# A nanobody against coffee R1A-3

The target is late blight resistance protein homolog R1A-3 from Coffea arabica.

Target sequence: MEGQRWELMEGGFPKLRVLTLTYFKVVEWTETDPDSDDYFLCLQQLNLDSTRILKMMPSCLGRISTLETIEIDHCGDRVKSLVREIEEAQKNYGNVNLEIIID

Starting nanobody, numbered sequentially: QVQLVESGGGLVQAGGSLRLSCAASGSIERIFGSGWYRQAPGKQRELVATIFSGGSTDYADSVKGRFTISRDNAKNTVYLQMNSLKPEDTAVYYCRHLIFTRYSLRPYWGQGTQVTVSS

All structures and binding effects here are computed, not measured.

## CDR3 and its neighbours

For this binder, Ser104→Thr is predicted to hinder binding severely. Ser104, in CDR3, only grazes target Pro34, Arg63 and Tyr93, yet the variant has no reliable pose. Such light contacts do not explain the loss, though threonine's branch may disturb the loop's shape. The starting design remains the parent.

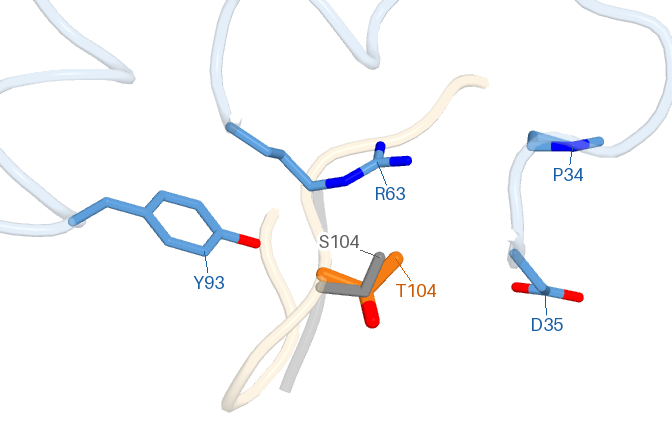
Ser104→Thr overlaid on the parent's pose, with the old side chain gray, the new one orange, and target Pro34, Asp35, Arg63 and Tyr93 blue. The close-ups each come from a single predicted structure, whose polar contacts are dashed; the discussion ignores those that don't recur across predictions.

Tyr59→Met with Leu105→Glu presumably makes the binder far inferior to the parent in predicted binding. Binder Tyr59, in CDR2, just brushes target Arg78. Leu105, in CDR3, rests against target Arg63 and Tyr93 and makes backbone hydrogen bonds to both and to target Ser59. No convincing complex forms. A charge may be costly at this packed position, but the substitutions cannot be separated.

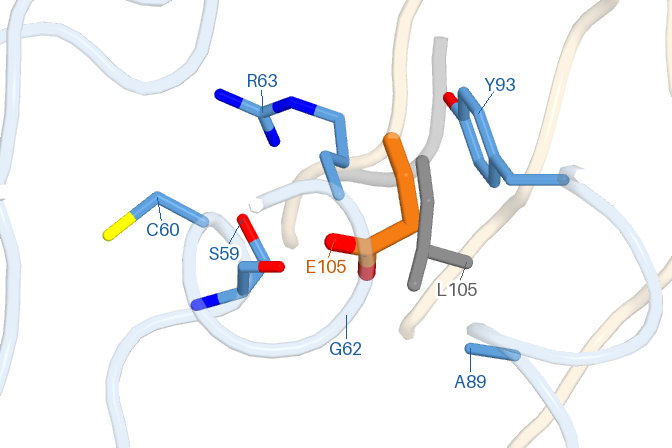
Leu105→Glu overlaid on the parent's pose near target Ser59, Arg63 and Tyr93.

Variant Leu98→Gly with Leu105→Ile, predicted outcome: binder likely far looser than the parent. Glycine removes the CDR3 side chain lying against target Glu85 and adds flexibility. Isoleucine stays hydrophobic but branches beside the hydrogen-bonding backbone. Either could account for the lack of a dependable pose.

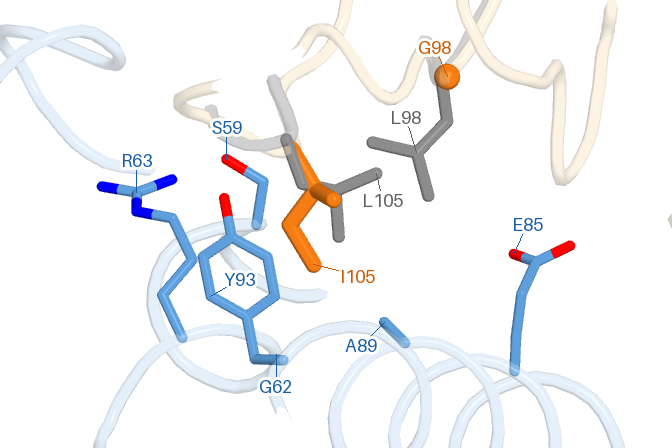
Leu98→Gly and Leu105→Ile overlaid on the parent's pose near target Arg63, Glu85 and Tyr93.

Versus the parent, the Arg106→Leu variant is probably a much weaker binder, as modelled. Arg106, in CDR3, lies along the target's Pro34–Asp35 loop and forms a salt bridge with Asp35. Leucine cannot pair with that charge, which plausibly explains why the placement becomes uncertain.

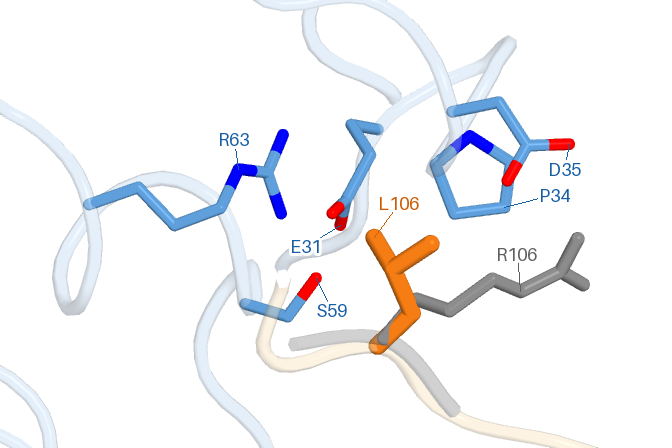
Arg106→Leu overlaid on the parent's pose near target Pro34 and Asp35.

## CDR1 and the target helix

For this binder, Phe32→Leu with Arg106→Gln is expected to hinder binding greatly. Phe32, in CDR1, covers Glu85, Glu88, Ala89 and Asn92 on a target helix. Leucine offers less surface, and glutamine, although polar, cannot form the Asp35 salt bridge. The variant finds no settled pose.

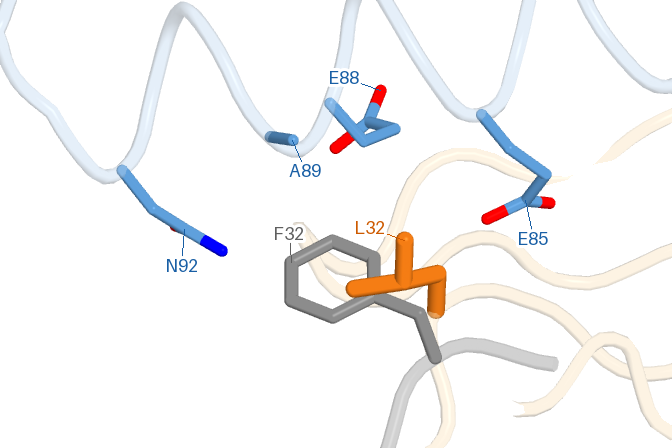
Phe32→Leu beside target Glu85, Glu88, Ala89 and Asn92.

In terms of predicted binding, Phe32→Leu alone makes the binder superior to the parent. Leu32 touches only target Glu88, while Phe100 of CDR3 gains contact with target Ala89 and Asn92. The smaller side chain seems to make room for CDR3 on the helix. This also points to Arg106→Gln as the previous variant's problem. The Leu32 design becomes the parent.

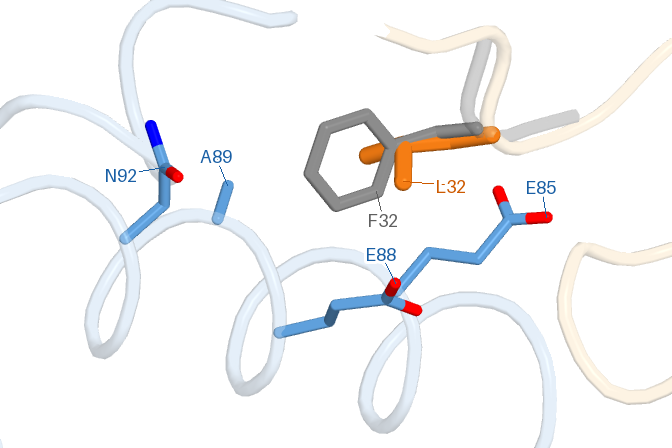
Phe32→Leu against the target helix at Glu85, Glu88, Ala89 and Asn92.

## CDR2 and CDR3 contacts

Variant Phe100→Val with Ser104→Pro, predicted outcome: binder likely much looser than the parent. Phe100 sits against target Ala89, Asn92 and Tyr93, while Ser104 skims target Asp35 and Tyr93. Valine may be too short, or proline may distort CDR3. With no trustworthy pose, the cause stays open.

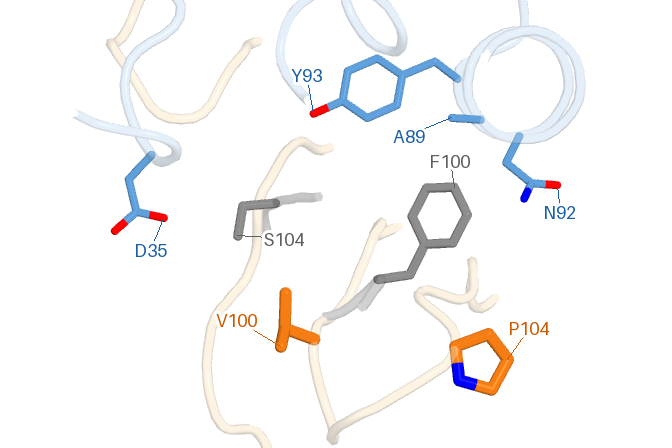
Phe100→Val and Ser104→Pro near target Asp35, Ala89, Asn92 and Tyr93.

Versus the parent, the Asp58→Tyr plus Phe100→Trp variant is predicted to be by far the weaker binder. Tyrosine gives up the salt bridge from CDR2 to target Arg78, and tryptophan may crowd the helix around target Ala89. The complex is poorly defined, and either substitution could be responsible.

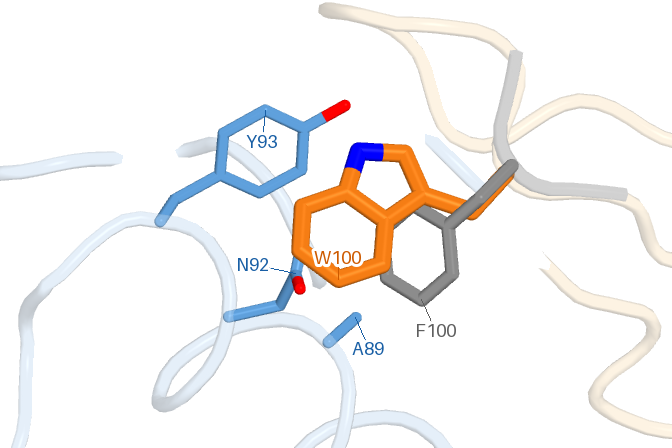
Phe100→Trp overlaid on the parent's pose near target Ala89, Asn92 and Tyr93.

For this binder, Ser53→Ile with Ser104→Gln hinders predicted binding. Ser53, in CDR2, lies against target Glu85, makes a backbone hydrogen bond to it, and also hydrogen-bonds to target Glu88. The variant docks differently, with Ile53 against target Trp6 and Gln104 grazing target Leu16 and Val18. Losing a hydroxyl beside two glutamates may contribute, although position 104 changes too.

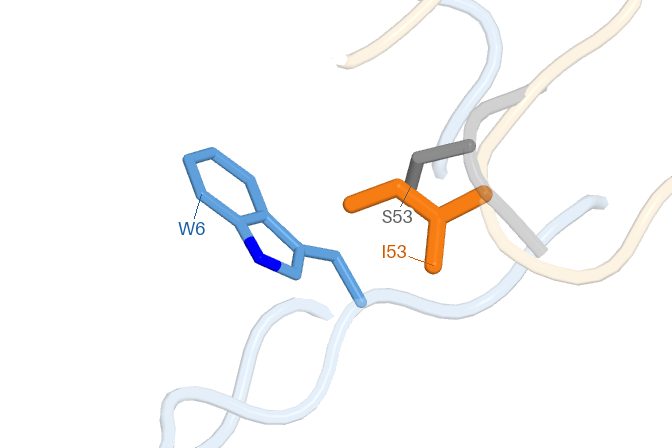
Ser53→Ile near target Trp6, with the parent overlaid on the new pose.

Phe52→Tyr with Pro107→Asn presumably leaves the binder far inferior to the parent in modelled binding. Tyr52, in CDR2, keeps phenylalanine's contacts with target Ser81, Leu82 and Glu85. Asn107, in CDR3, loses proline's packing against target Pro34 and only brushes target Met56. The visible loss is at 107, but the added hydroxyl at 52 may also carry a cost.

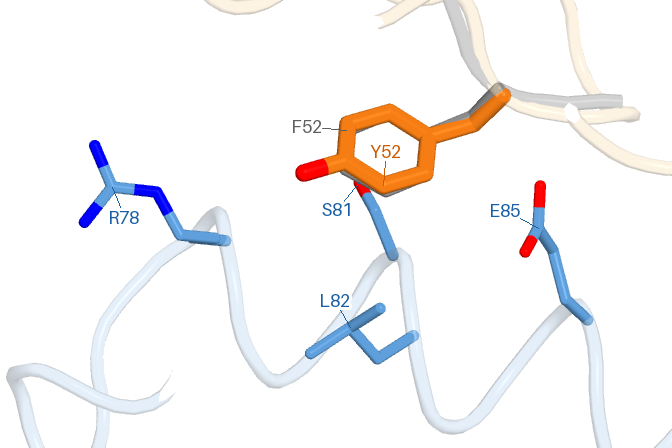
Phe52→Tyr beside target Arg78, Ser81, Leu82 and Glu85.

Variant Leu105→Gln, predicted outcome: binder likely far looser than the parent. Leu105 nestles against target Ser59, Arg63 and Tyr93, whereas glutamine yields no credible pose. Its backbone could in principle make the same hydrogen bonds, so the site appears to need nonpolar side-chain surface as well.

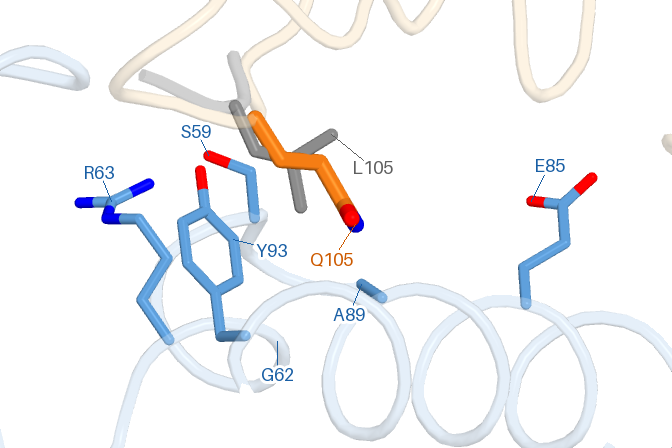
Leu105→Gln overlaid on the parent's pose near target Ser59, Arg63 and Tyr93.

Versus the parent, the Phe52→Leu variant is expected to bind much more weakly. Phe52 spans target Ser81, Leu82 and Glu85, and without it the docking is unreliable. Hydrophobicity alone seems insufficient, and the ring's breadth probably matters.

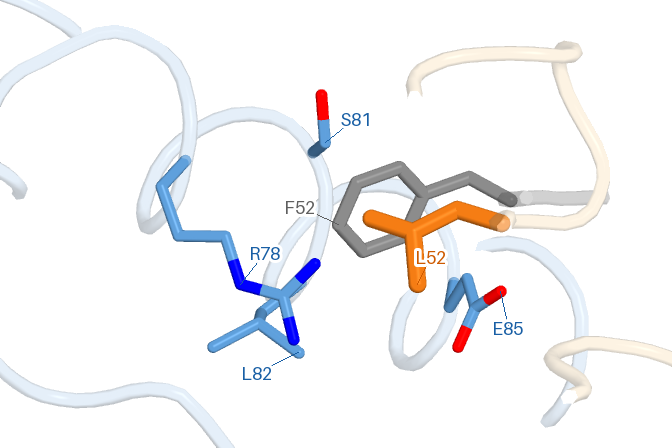
Phe52→Leu beside target Ser81, Leu82 and Glu85.

For this binder, Ser56→Leu is predicted to be about binding-neutral. This CDR2 position trades a hydrogen bond to target Ser81 for packing against target Asp77, and binder Leu105 gains contact with target Ala89. The changes apparently offset each other, and the parent keeps Ser56.

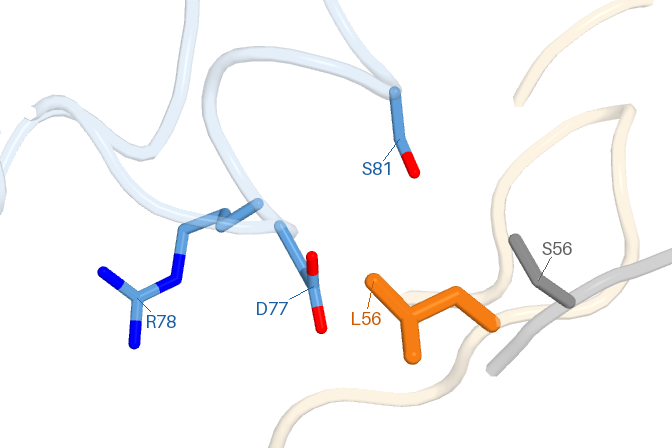
Ser56→Leu near target Asp77, Arg78 and Ser81.

In terms of predicted binding, Ser56→Arg with Ser104→Thr makes the binder greatly inferior to the parent. No clear pose emerges. Arginine would put a positive charge near target Arg78, but Ser104→Thr was already damaging by itself in the starting design, so little can be concluded about Arg56.

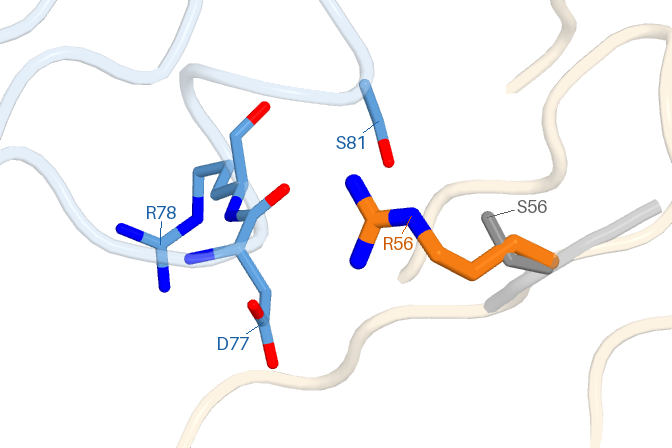
Ser56→Arg overlaid on the parent's pose near target Asp77, Arg78 and Ser81.

## CDR3 around target Ser59 and Tyr93

Variant Phe100→Leu with Pro107→Tyr, predicted outcome: binder likely tighter than the parent. Leu100 retains the contacts with target Ala89, Asn92 and Tyr93. Tyr107 leaves target Pro34 to lie against target Met56, Met57 and Ser59, and hydrogen-bonds to the Met57 backbone.

Elsewhere, binder Thr101 gains a backbone hydrogen bond to target Tyr93. Leu105 picks up target Ala89 but loses its packing with Tyr93, and binder Asp58 loses packing with target Arg78. CDR3 seems to reseat, though neither substitution can be credited alone. Both pass into the new parent.

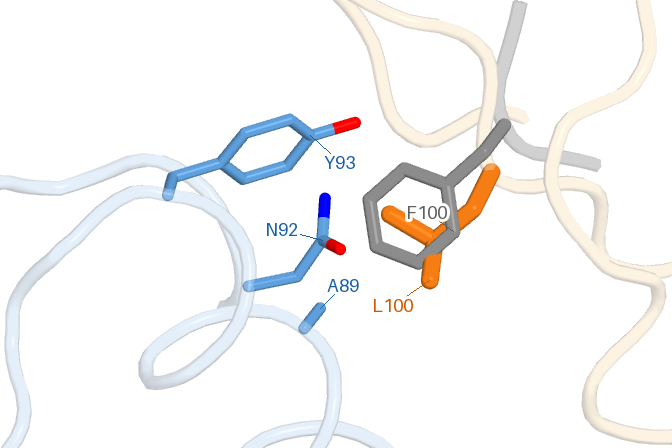
Phe100→Leu against target Ala89, Asn92 and Tyr93.

Versus this parent, the Leu105→Tyr plus Tyr107→Pro variant is predicted to be the stronger binder. Tyr105 preserves the backbone hydrogen bonds and extends the packing from target Ser59 and Ala89 to Gly62, Arg63 and Tyr93. Restored Pro107 gives up tyrosine's contacts and returns to target Pro34, while binder Arg106 gains packing against target Asp35. The broad ring at 105 plausibly fills the space between the target's helices, although its effect is not isolated. Both substitutions are kept.

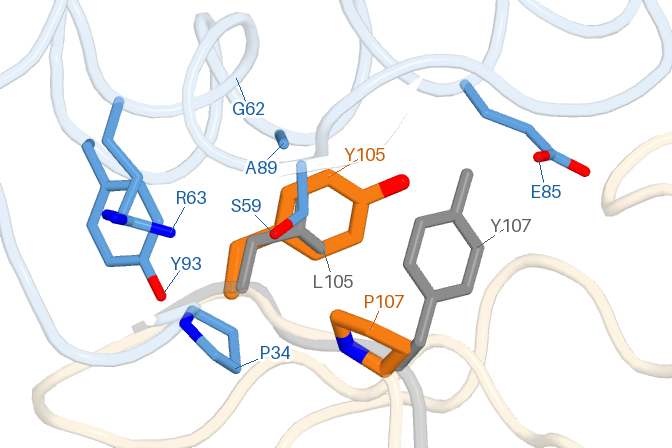
Leu105→Tyr and Tyr107→Pro near target Pro34, Ser59, Gly62, Arg63, Ala89 and Tyr93.

## What the target wants

This last variant is the best overall. It differs from the start by Phe32→Leu, Phe100→Leu and Leu105→Tyr, and is predicted to bind far better, with a confidently modelled interface.

Final sequence: QVQLVESGGGLVQAGGSLRLSCAASGSIERILGSGWYRQAPGKQRELVATIFSGGSTDYADSVKGRFTISRDNAKNTVYLQMNSLKPEDTAVYYCRHLILTRYSYRPYWGQGTQVTVSS

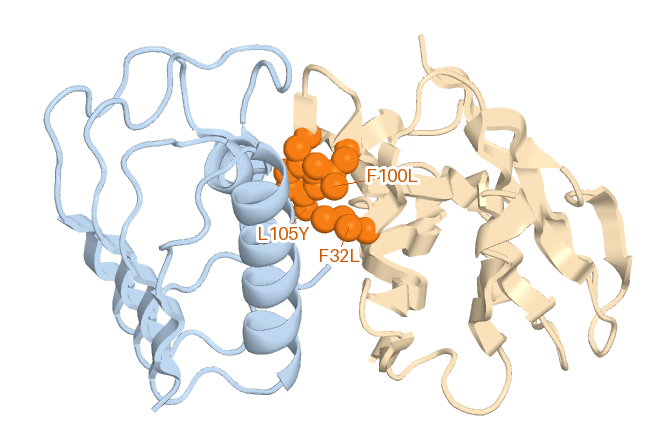
The final complex, with the target pale blue, the binder pale orange and the side chains that differ from the start as orange spheres.

The predictions favor a CDR3 that combines backbone hydrogen bonds with well-fitted packing. Binder position 105 is central, bonding to target Ser59, Arg63 and Tyr93. It suits a large, mostly nonpolar side chain, with tyrosine in the best design. Binder Thr101 and Ser104 add backbone bonds to Tyr93, and leucines at 32 and 100 share the target helix from Glu85 to Tyr93.

Around this core, the predictions favor binder Arg106 for target Asp35 and Phe52 over target Ser81 and Leu82. The best design also keeps Ser53 for hydrogen bonding to target Glu85 and Glu88, and salt bridges from binder Arg30, Arg45 and Asp58 to target Glu88, Glu28 and Arg78, respectively. Framework Tyr37 and Trp109, with CDR3 Arg96, cover target Met56. Binder position 56 tolerates serine or leucine, and both proline and tyrosine appear workable at 107.

The clearest things to avoid are removing the charge at 106, glutamine at 105, leucine at 52 and threonine at 104. Every variant that replaces Ser104 fares worse, so even this lightly touching residue seems best left alone.